Student: The target is a PE family protein from Umezawaea: MSIDNADPVAVLRTAVQVASAPLFRLNDQPSRRPSPVVGEAVNRALGAFVATARPVQAQLAALISADPLGPVATAVNHVRLAFGHFGTDEDRLDAACAELDAARKALDGQEAEDLPNLHPPIRG

The starting binder is a nanobody: QVQLQESGGGLVQAGGSLRLSCAASGSISGSPYVGWYRQAPGKQREFVAISLLGSPFYAGSVKGRFTISRDNAKNTVYLQMNSLEPEDTAVYYCNVYRGGRFYWGQGTQVTVSA

A model of the two together, with the target as the first chain:
Amino acid sequence: MSIDNADPVAVLRTAVQVASAPLFRLNDQPSRRPSPVVGEAVNRALGAFVATARPVQAQLAALISADPLGPVATAVNHVRLAFGHFGTDEDRLDAACAELDAARKALDGQEAEDLPNLHPPIRG
Amino acid sequence: QVQLQESGGGLVQAGGSLRLSCAASGSISGSPYVGWYRQAPGKQREFVAISLLGSPFYAGSVKGRFTISRDNAKNTVYLQMNSLEPEDTAVYYCNVYRGGRFYWGQGTQVTVSA
């Protein structure tokens, strides 16, 4: 995985994307996925988010502290909601997809013109 | 593989303080996600405080009164609860993400009397 090392918000956006893309694809196939695959995918998505975001962890923490109601804080709060659910594996997948999409939307407001229209698997 | 044990709950008068501890049977050093949840009788379990990548997040009802922290050398997560209110009465659970998995404790009862 390649990470932009100059902009912590861009890195956060990438971290949300790498966590969410496999889950969105899995969520599009509800009748053909065994439960252990779903649970493992949700658990791995947090790991992917962390691996991507950790190099800028201090910069993100500073941004959150400086503006706790801002888009970075809002997005990271959605990430913690994505992975804080304790229901069935399907409940966890639903929560992860909804909250990671909300995290992306919070960051899109930060840089509204920086993404081309790529038709991602968005649910809302 | 990881066992979590909460402690520090009990009965306290409104306005009082408690410090909850969550001791892990293994290392939590480097864990990107530690948190506290609570469940009052007849309600769903709800978020209280979570540290994600070292940044703390709090439910609106506890912000300013509760503080999450941890001591990696002791493999323990803490919740300092100040200015307690009867509405804080619940079983409090900790959770930790480690090794690609989430682990939960069995809970500790906090009861705040008027």
């Amino acid at each position: 995985m390649s990470i932009d090392n100059a902009d912590p918000v861009a890195v956060l956006r990438t971290a949300v994307q790498v966590a969410s893309a496999p889950l969105f694809r899995l969520n599009d196939q509800p009748s053909r996925r065994p439960s252990p695959v779903v649970g493992e995918a949700v658990n791995r998505a947090l790991g992917a988010f962390v691996a991507t975001a950790r190099p800028v962890q201090a910069q993100l923490a500073a941004l959150i502290s400086a503006d706790p109601l801002g888009p970075v804080a809002t997005a990271v709060n959605h990430v913690r909601l994505a992975f804080g659910h304790f229901g069935t594996d399907e409940d966890r997948l639903d929560a992860a997809c909804a909250e990671l999409d909300a995290a992306r939307k919070a960051l899109d407001g930060q840089e509204a013109e920086d993404l081309p229209n790529l038709h991602p698997p968005i649910r809302g | 593989q990881v066992q979590l044990q909460e402690s520090g709950g009990g009965l306290v008068q409104a306005g009082g303080s408690l410090r909850l501890s969550c001791a892990a049977s293994g290392s939590i050093s480097g864990s990107p996600y530690v948190g506290w949840y609570r469940q009052a009788p007849g309600k769903q379990r709800e978020f209280v405080a979570i540290s994600l990548l070292g940044s703390p997040f709090y439910a609106g009802s506890v912000k300013g009164r509760f503080t999450i922290s941890r001591d990696n050398a002791k493999n323990t997560v803490y919740l300092q609860m100040n200015s307690l209110e009867p509405e804080d009465t619940a079983v409090y659970y900790c959770n930790v993400y480690r090794g690609g998995r989430f682990y939960w404790g069995q809970g500790t009862q906090v009861t705040v009397s008027a």

How does it sit, numbering each chain sequentially?

Tutor: It covers a mostly helical surface. In its CDR2 loop, Leu52 rests against target Val79 and Arg80, while Leu53 reaches target Gln57. In CDR3, Tyr97 and Phe102 meet target Leu46, as does Tyr33 in CDR1. The framework touches target Arg80, Gly84 and Phe86. All structures and binding changes here are computed, with no confirmation by measurement.

Student: Does binding rise with isoleucine in place of binder Leu52 and leucine in place of Tyr97?

Tutor: No, predicted binding falls sharply, and no reliable pose emerges. Leucine cannot make Tyr97's hydrogen bonds to the backbone of target Asn43 and Gly47, though either replacement could be responsible.

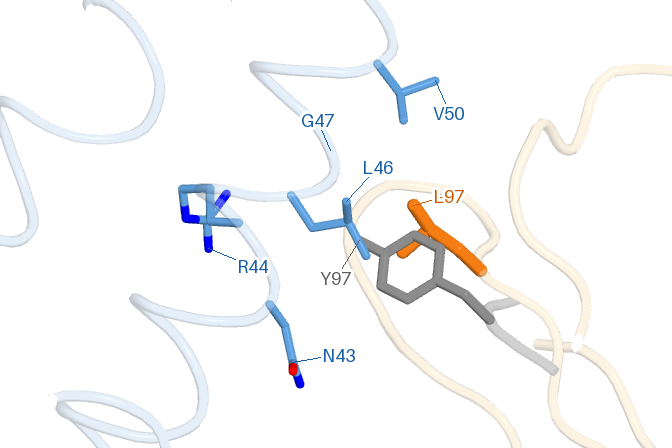
Leucine in place of Tyr97 near target Asn43 and Gly47, with the old side chain gray, the new one orange and target residues blue. Only one of the repeated predictions is pictured each time, with dashes for its possible hydrogen bonds; the text follows the consensus of the predictions, so the two can differ.

Student: Does tyrosine in place of Leu53 improve complementarity?

Tutor: No, modelled binding worsens greatly, and the binder cannot be placed confidently. Leu53 fits against target Phe49, Val50 and Gln57, where a ring may be too bulky.

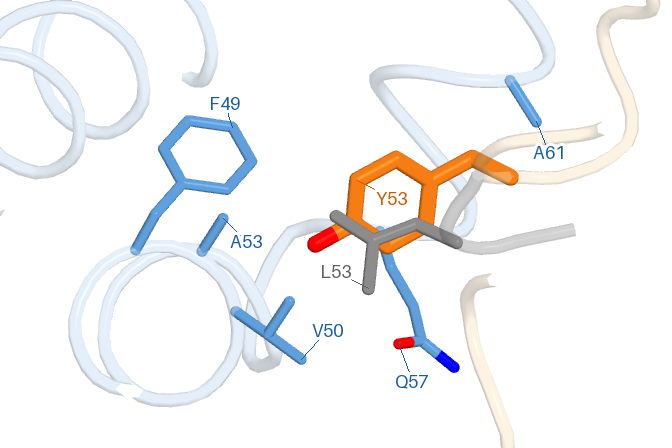
Tyrosine in place of Leu53, near target Phe49, Val50 and Gln57.

Student: Does isoleucine in place of Ser55 strengthen the hold?

Tutor: Yes, predicted binding is much stronger. Serine only grazes target Ala61 and Ile64, whereas isoleucine settles against both, probably burying this nonpolar patch. Binder Leu53 trades target Phe49 for Ala53, and binder Tyr33 loses target Phe83. This design becomes the current lead.

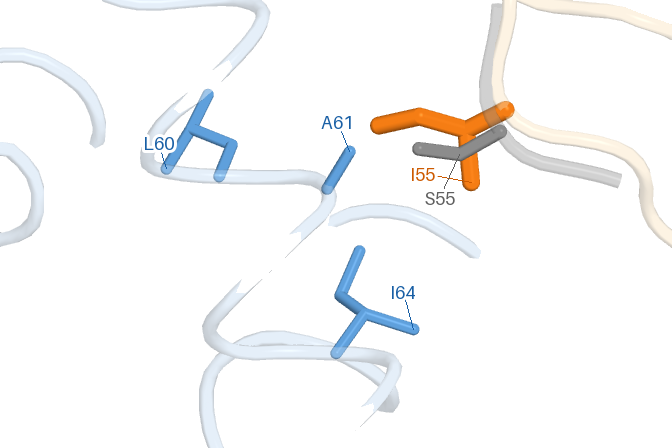
Isoleucine in place of Ser55, near target Ala61 and Ile64.

Student: Do glutamate in place of Leu53 and tyrosine in place of Phe57 leave binding intact?

Tutor: No, they severely impair computed binding, leaving no dependable pose. A charge beside target Val50 and Ala53 is plausibly costly, but this design cannot separate the replacements.

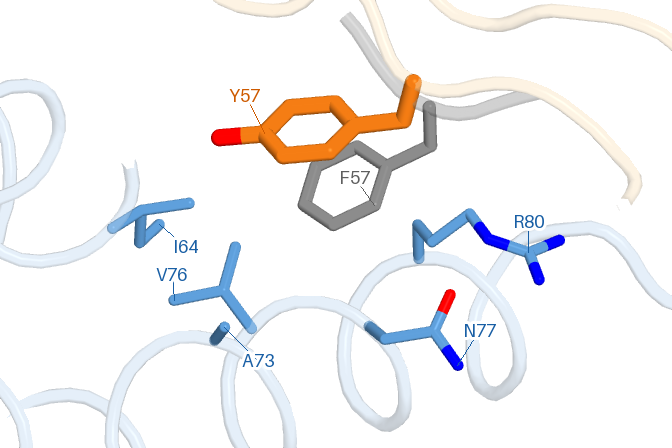
Tyrosine in place of Phe57, overlaid on the earlier design's pose near target Val76, Asn77 and Arg80.

Student: Does binding rise with tryptophan in place of Leu52?

Tutor: No, it is predicted to fall steeply, with the pose uncertain. The double ring may not fit leucine's place against target Val79 and Arg80.

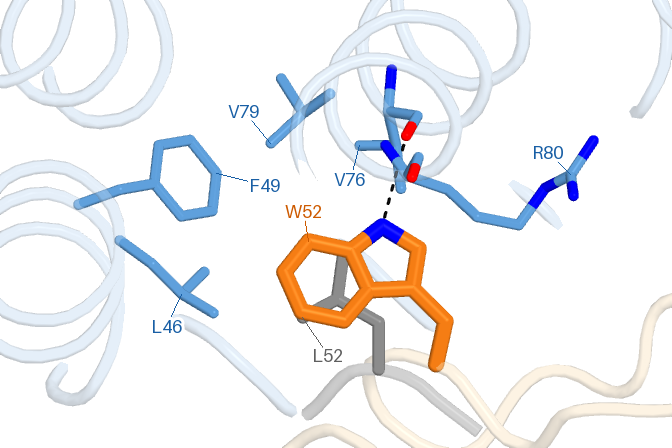
Tryptophan in place of Leu52, near target Val79 and Arg80.

Student: Does the fit improve with both tryptophan in place of Leu52 and tyrosine in place of Phe57?

Tutor: No, modelled binding is far worse than the current lead's, again without a trustworthy pose. Tryptophan alone already causes a large drop, and tyrosine does not rescue it.

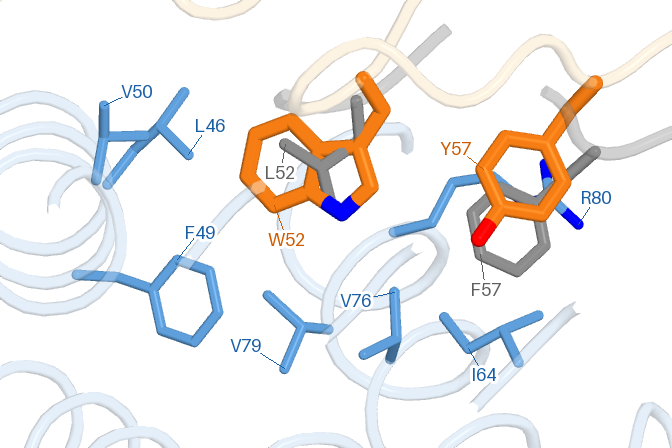
Tryptophan in place of Leu52 and tyrosine in place of Phe57, near target Val76, Val79 and Arg80.

Student: Do tryptophan in place of Leu52 and phenylalanine in place of Gly100 strengthen the hold?

Tutor: No, predicted binding gets much weaker. Trp52 keeps leucine's partners and adds target Leu46, Phe49 and Val50. Binder Phe100 meets target Gly47, while Leu53 loses target Ala53. These contacts do not readily explain the drop.

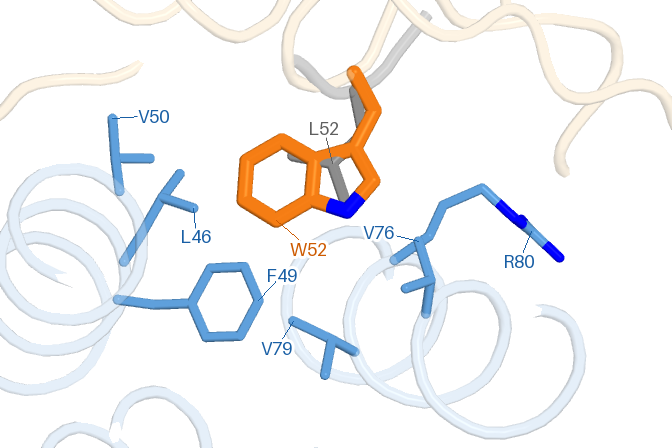
Tryptophan in place of Leu52, near target Leu46, Phe49 and Val50.

Student: Do glutamate in place of Arg98 and phenylalanine in place of Gly100 leave binding intact?

Tutor: Yes, and they are predicted to improve it. Gly100 only brushes target Asn43, whereas phenylalanine lies against target Arg44 and Gly47, although binder Arg45 loses target Phe86. Position 98 makes no lasting contact either way. The ring may cover exposed helix, but the charge reversal could also matter. Both replacements join Ile55 in the current lead.

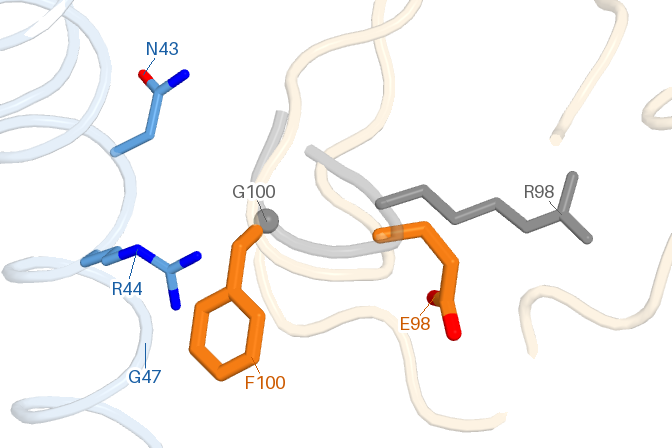
Phenylalanine in place of Gly100 and glutamate in place of Arg98, with target Asn43, Arg44 and Gly47.

Student: Does binding rise with leucine in place of both Ile50 and Phe102?

Tutor: No, computed binding falls a long way. Position 50 still meets target Arg80. Phe102 lies against target Asn43, Leu46 and Phe86, but leucine there merely skims target Phe83, so the missing ring is the likelier cause.

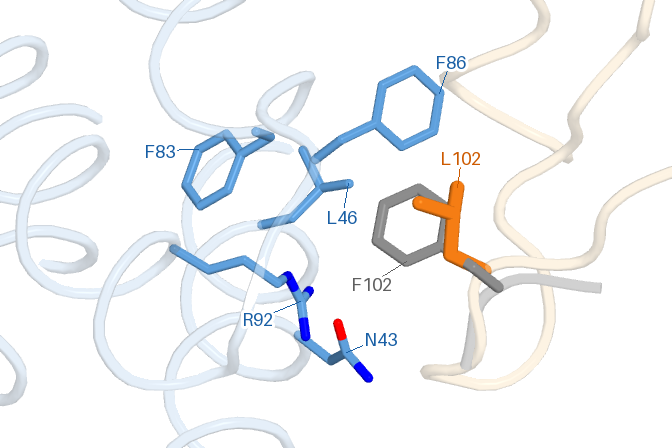
Leucine in place of Phe102, near target Leu46, Phe83 and Phe86.

Student: On this lead, does tryptophan in place of Leu52 improve complementarity?

Tutor: No, predicted binding worsens greatly. Tryptophan reaches further and hydrogen bonds to the backbone of target Val76, but binder Tyr33, Phe57 and Phe102 lose target Leu46, Val76 and Asn43, respectively. Its bulk may unsettle the surrounding interface.

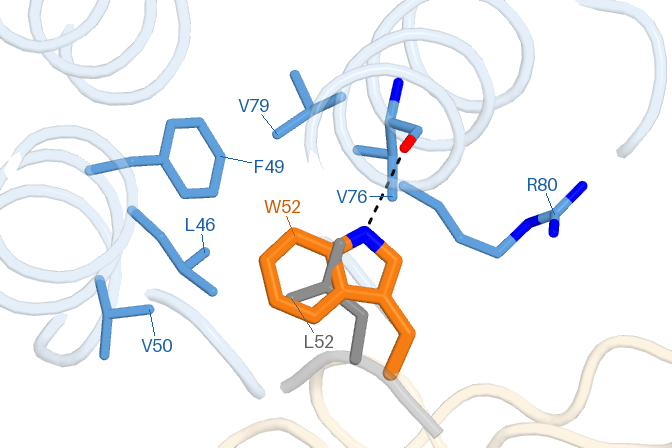
Tryptophan in place of Leu52, near target Leu46, Val76 and Arg80.

Student: Do arginine in place of Ser31 and tyrosine in place of Leu52 strengthen the hold?

Tutor: No, expected binding is much weaker, with no convincing pose. Ser31 has no stable target contact to lose, so suspicion falls on another ring at 52, without clearing arginine.

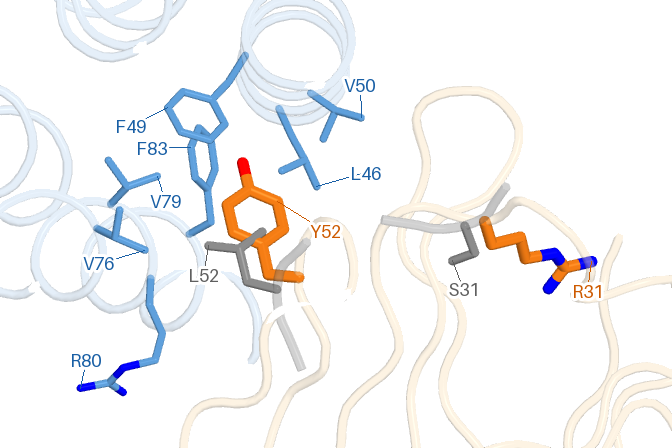
Tyrosine in place of Leu52 and arginine in place of Ser31, with target Val50, Val79 and Arg80.

Student: Does tyrosine in place of Phe57, by itself, leave binding intact?

Tutor: Yes, predicted binding is essentially untouched. The ring keeps target Asn77 and Arg80 but loses Val76. Binder Tyr33 gains contact with target Phe83 and hydrogen bonds to the backbone of target Arg80 and Gly84. These changes may offset each other, and the current lead keeps Phe57.

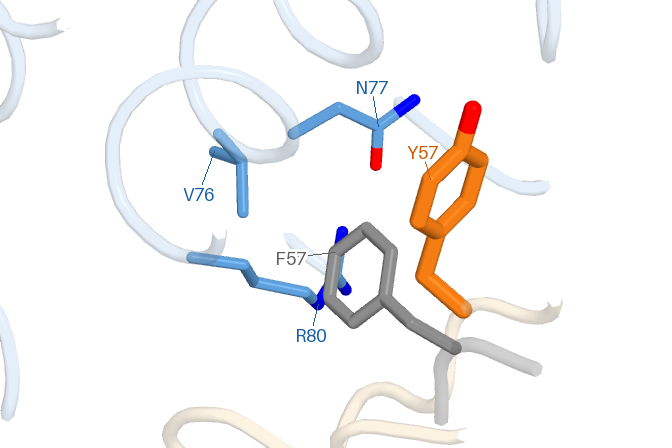
Tyrosine in place of Phe57, near target Val76, Asn77 and Arg80.

Student: Does binding rise with valine in place of Tyr97?

Tutor: No, modelled binding falls sharply, and the pose shifts. Valine retains target Leu46 but loses the packing and hydrogen bonds at target Asn43 and Gly47. That suggests the site needs tyrosine's reach and hydroxyl.

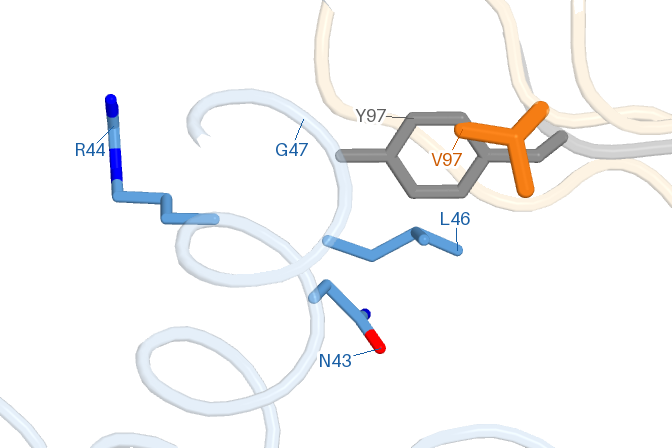
Valine in place of Tyr97, near target Asn43, Leu46 and Gly47.

Student: Do serine in place of Gly30 and tyrosine in place of Phe57 improve the fit?

Tutor: No, computed binding is about unchanged. Position 30 hydrogen bonds to target Arg54 through its own backbone, which serine preserves, and Tyr57 behaves as it does alone. Neither is carried forward.

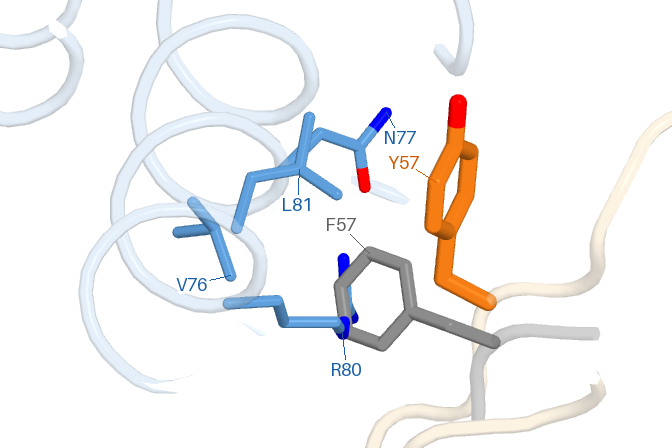
Tyrosine in place of Phe57, near target Asn77, Arg80 and Leu81.

Student: Do phenylalanine in place of Tyr33 and isoleucine in place of Arg101 strengthen the hold?

Tutor: Yes, predicted binding strengthens. Phe33 keeps target Leu46 and adds Phe83 and Gly84, while the backbone of binder Phe100 gains a hydrogen bond to target Asn43. Position 101 only grazes Asn43 before and after. Losing the hydroxyl may let the ring sit closer, but neither replacement is tested alone. Both enter the current lead.

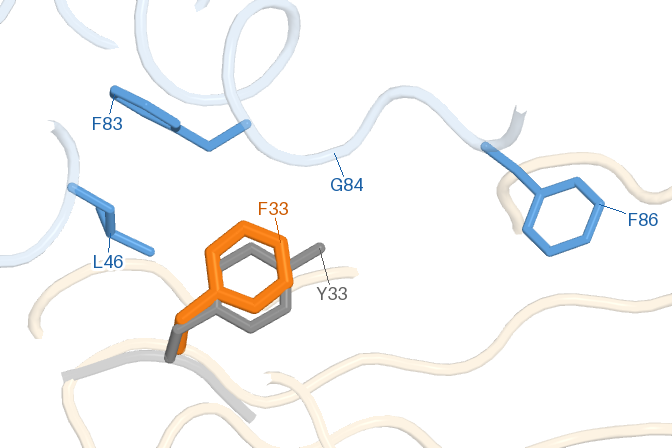
Phenylalanine in place of Tyr33, near target Leu46, Phe83 and Gly84.

Student: Does alanine in place of Leu52 leave binding intact?

Tutor: No, it badly impairs modelled binding. Alanine loses target Val79 and Arg80, and binder Phe33 loses target Phe83. Since large rings also fare poorly, this site seems to require a closely matched size.

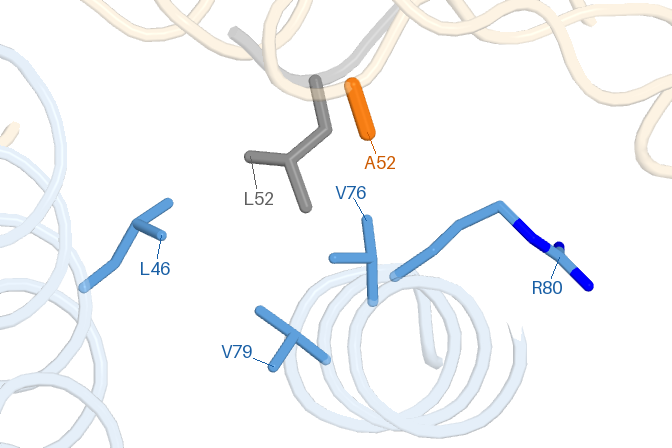
Alanine in place of Leu52, near target Val79 and Arg80.

Student: Does binding rise with histidine in place of Tyr97 and valine in place of Phe102?

Tutor: No, predicted binding falls steeply. Histidine keeps target Leu46 but loses tyrosine's hydrogen bonds. Valine gives up Leu46 and scarcely reaches target Asn43 and Arg92. Both losses may contribute.

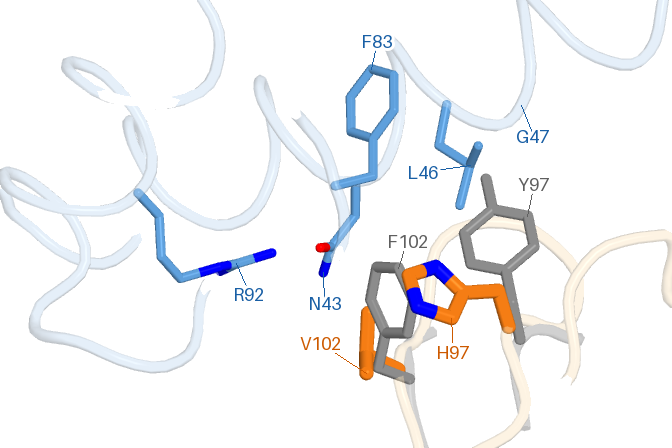
Histidine in place of Tyr97 and valine in place of Phe102, near target Asn43, Leu46 and Gly47.

Student: Which design is best overall?

Tutor: The one carrying Phe33, Ile55, Glu98, Phe100 and Ile101, which has a confidently modelled interface and is predicted to bind far better than the start: QVQLQESGGGLVQAGGSLRLSCAASGSISGSPFVGWYRQAPGKQREFVAISLLGIPFYAGSVKGRFTISRDNAKNTVYLQMNSLEPEDTAVYYCNVYEGFIFYWGQGTQVTVSA

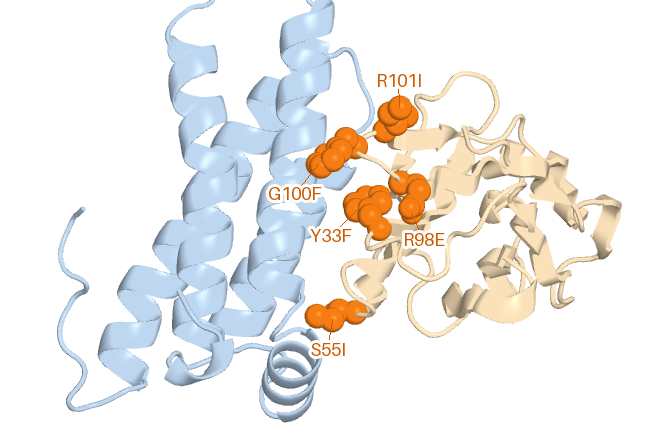
The final complex, with the target pale blue, the binder pale orange and side chains differing from the start as orange spheres.

Student: What does this target want from a binder?

Tutor: The predictions favor medium-sized nonpolar side chains in CDR2: Leu52 against target Val79 and Arg80, Leu53 against target Val50 and Gln57, and Ile55 against target Ala61 and Ile64. Binder position 57 accepts phenylalanine or tyrosine.

Around target Asn43, Leu46 and Gly47 they favor aromatic rings, most clearly binder Tyr97 with its hydrogen bonds to the target backbone. Support for binder Phe33, Phe100 and Phe102 comes only from paired replacements.

They argue against large rings or alanine at binder position 52, tyrosine and probably a negative charge at 53, and smaller side chains at 97 and probably 102. Extra contacts seem to help only when the surrounding interface can accommodate them.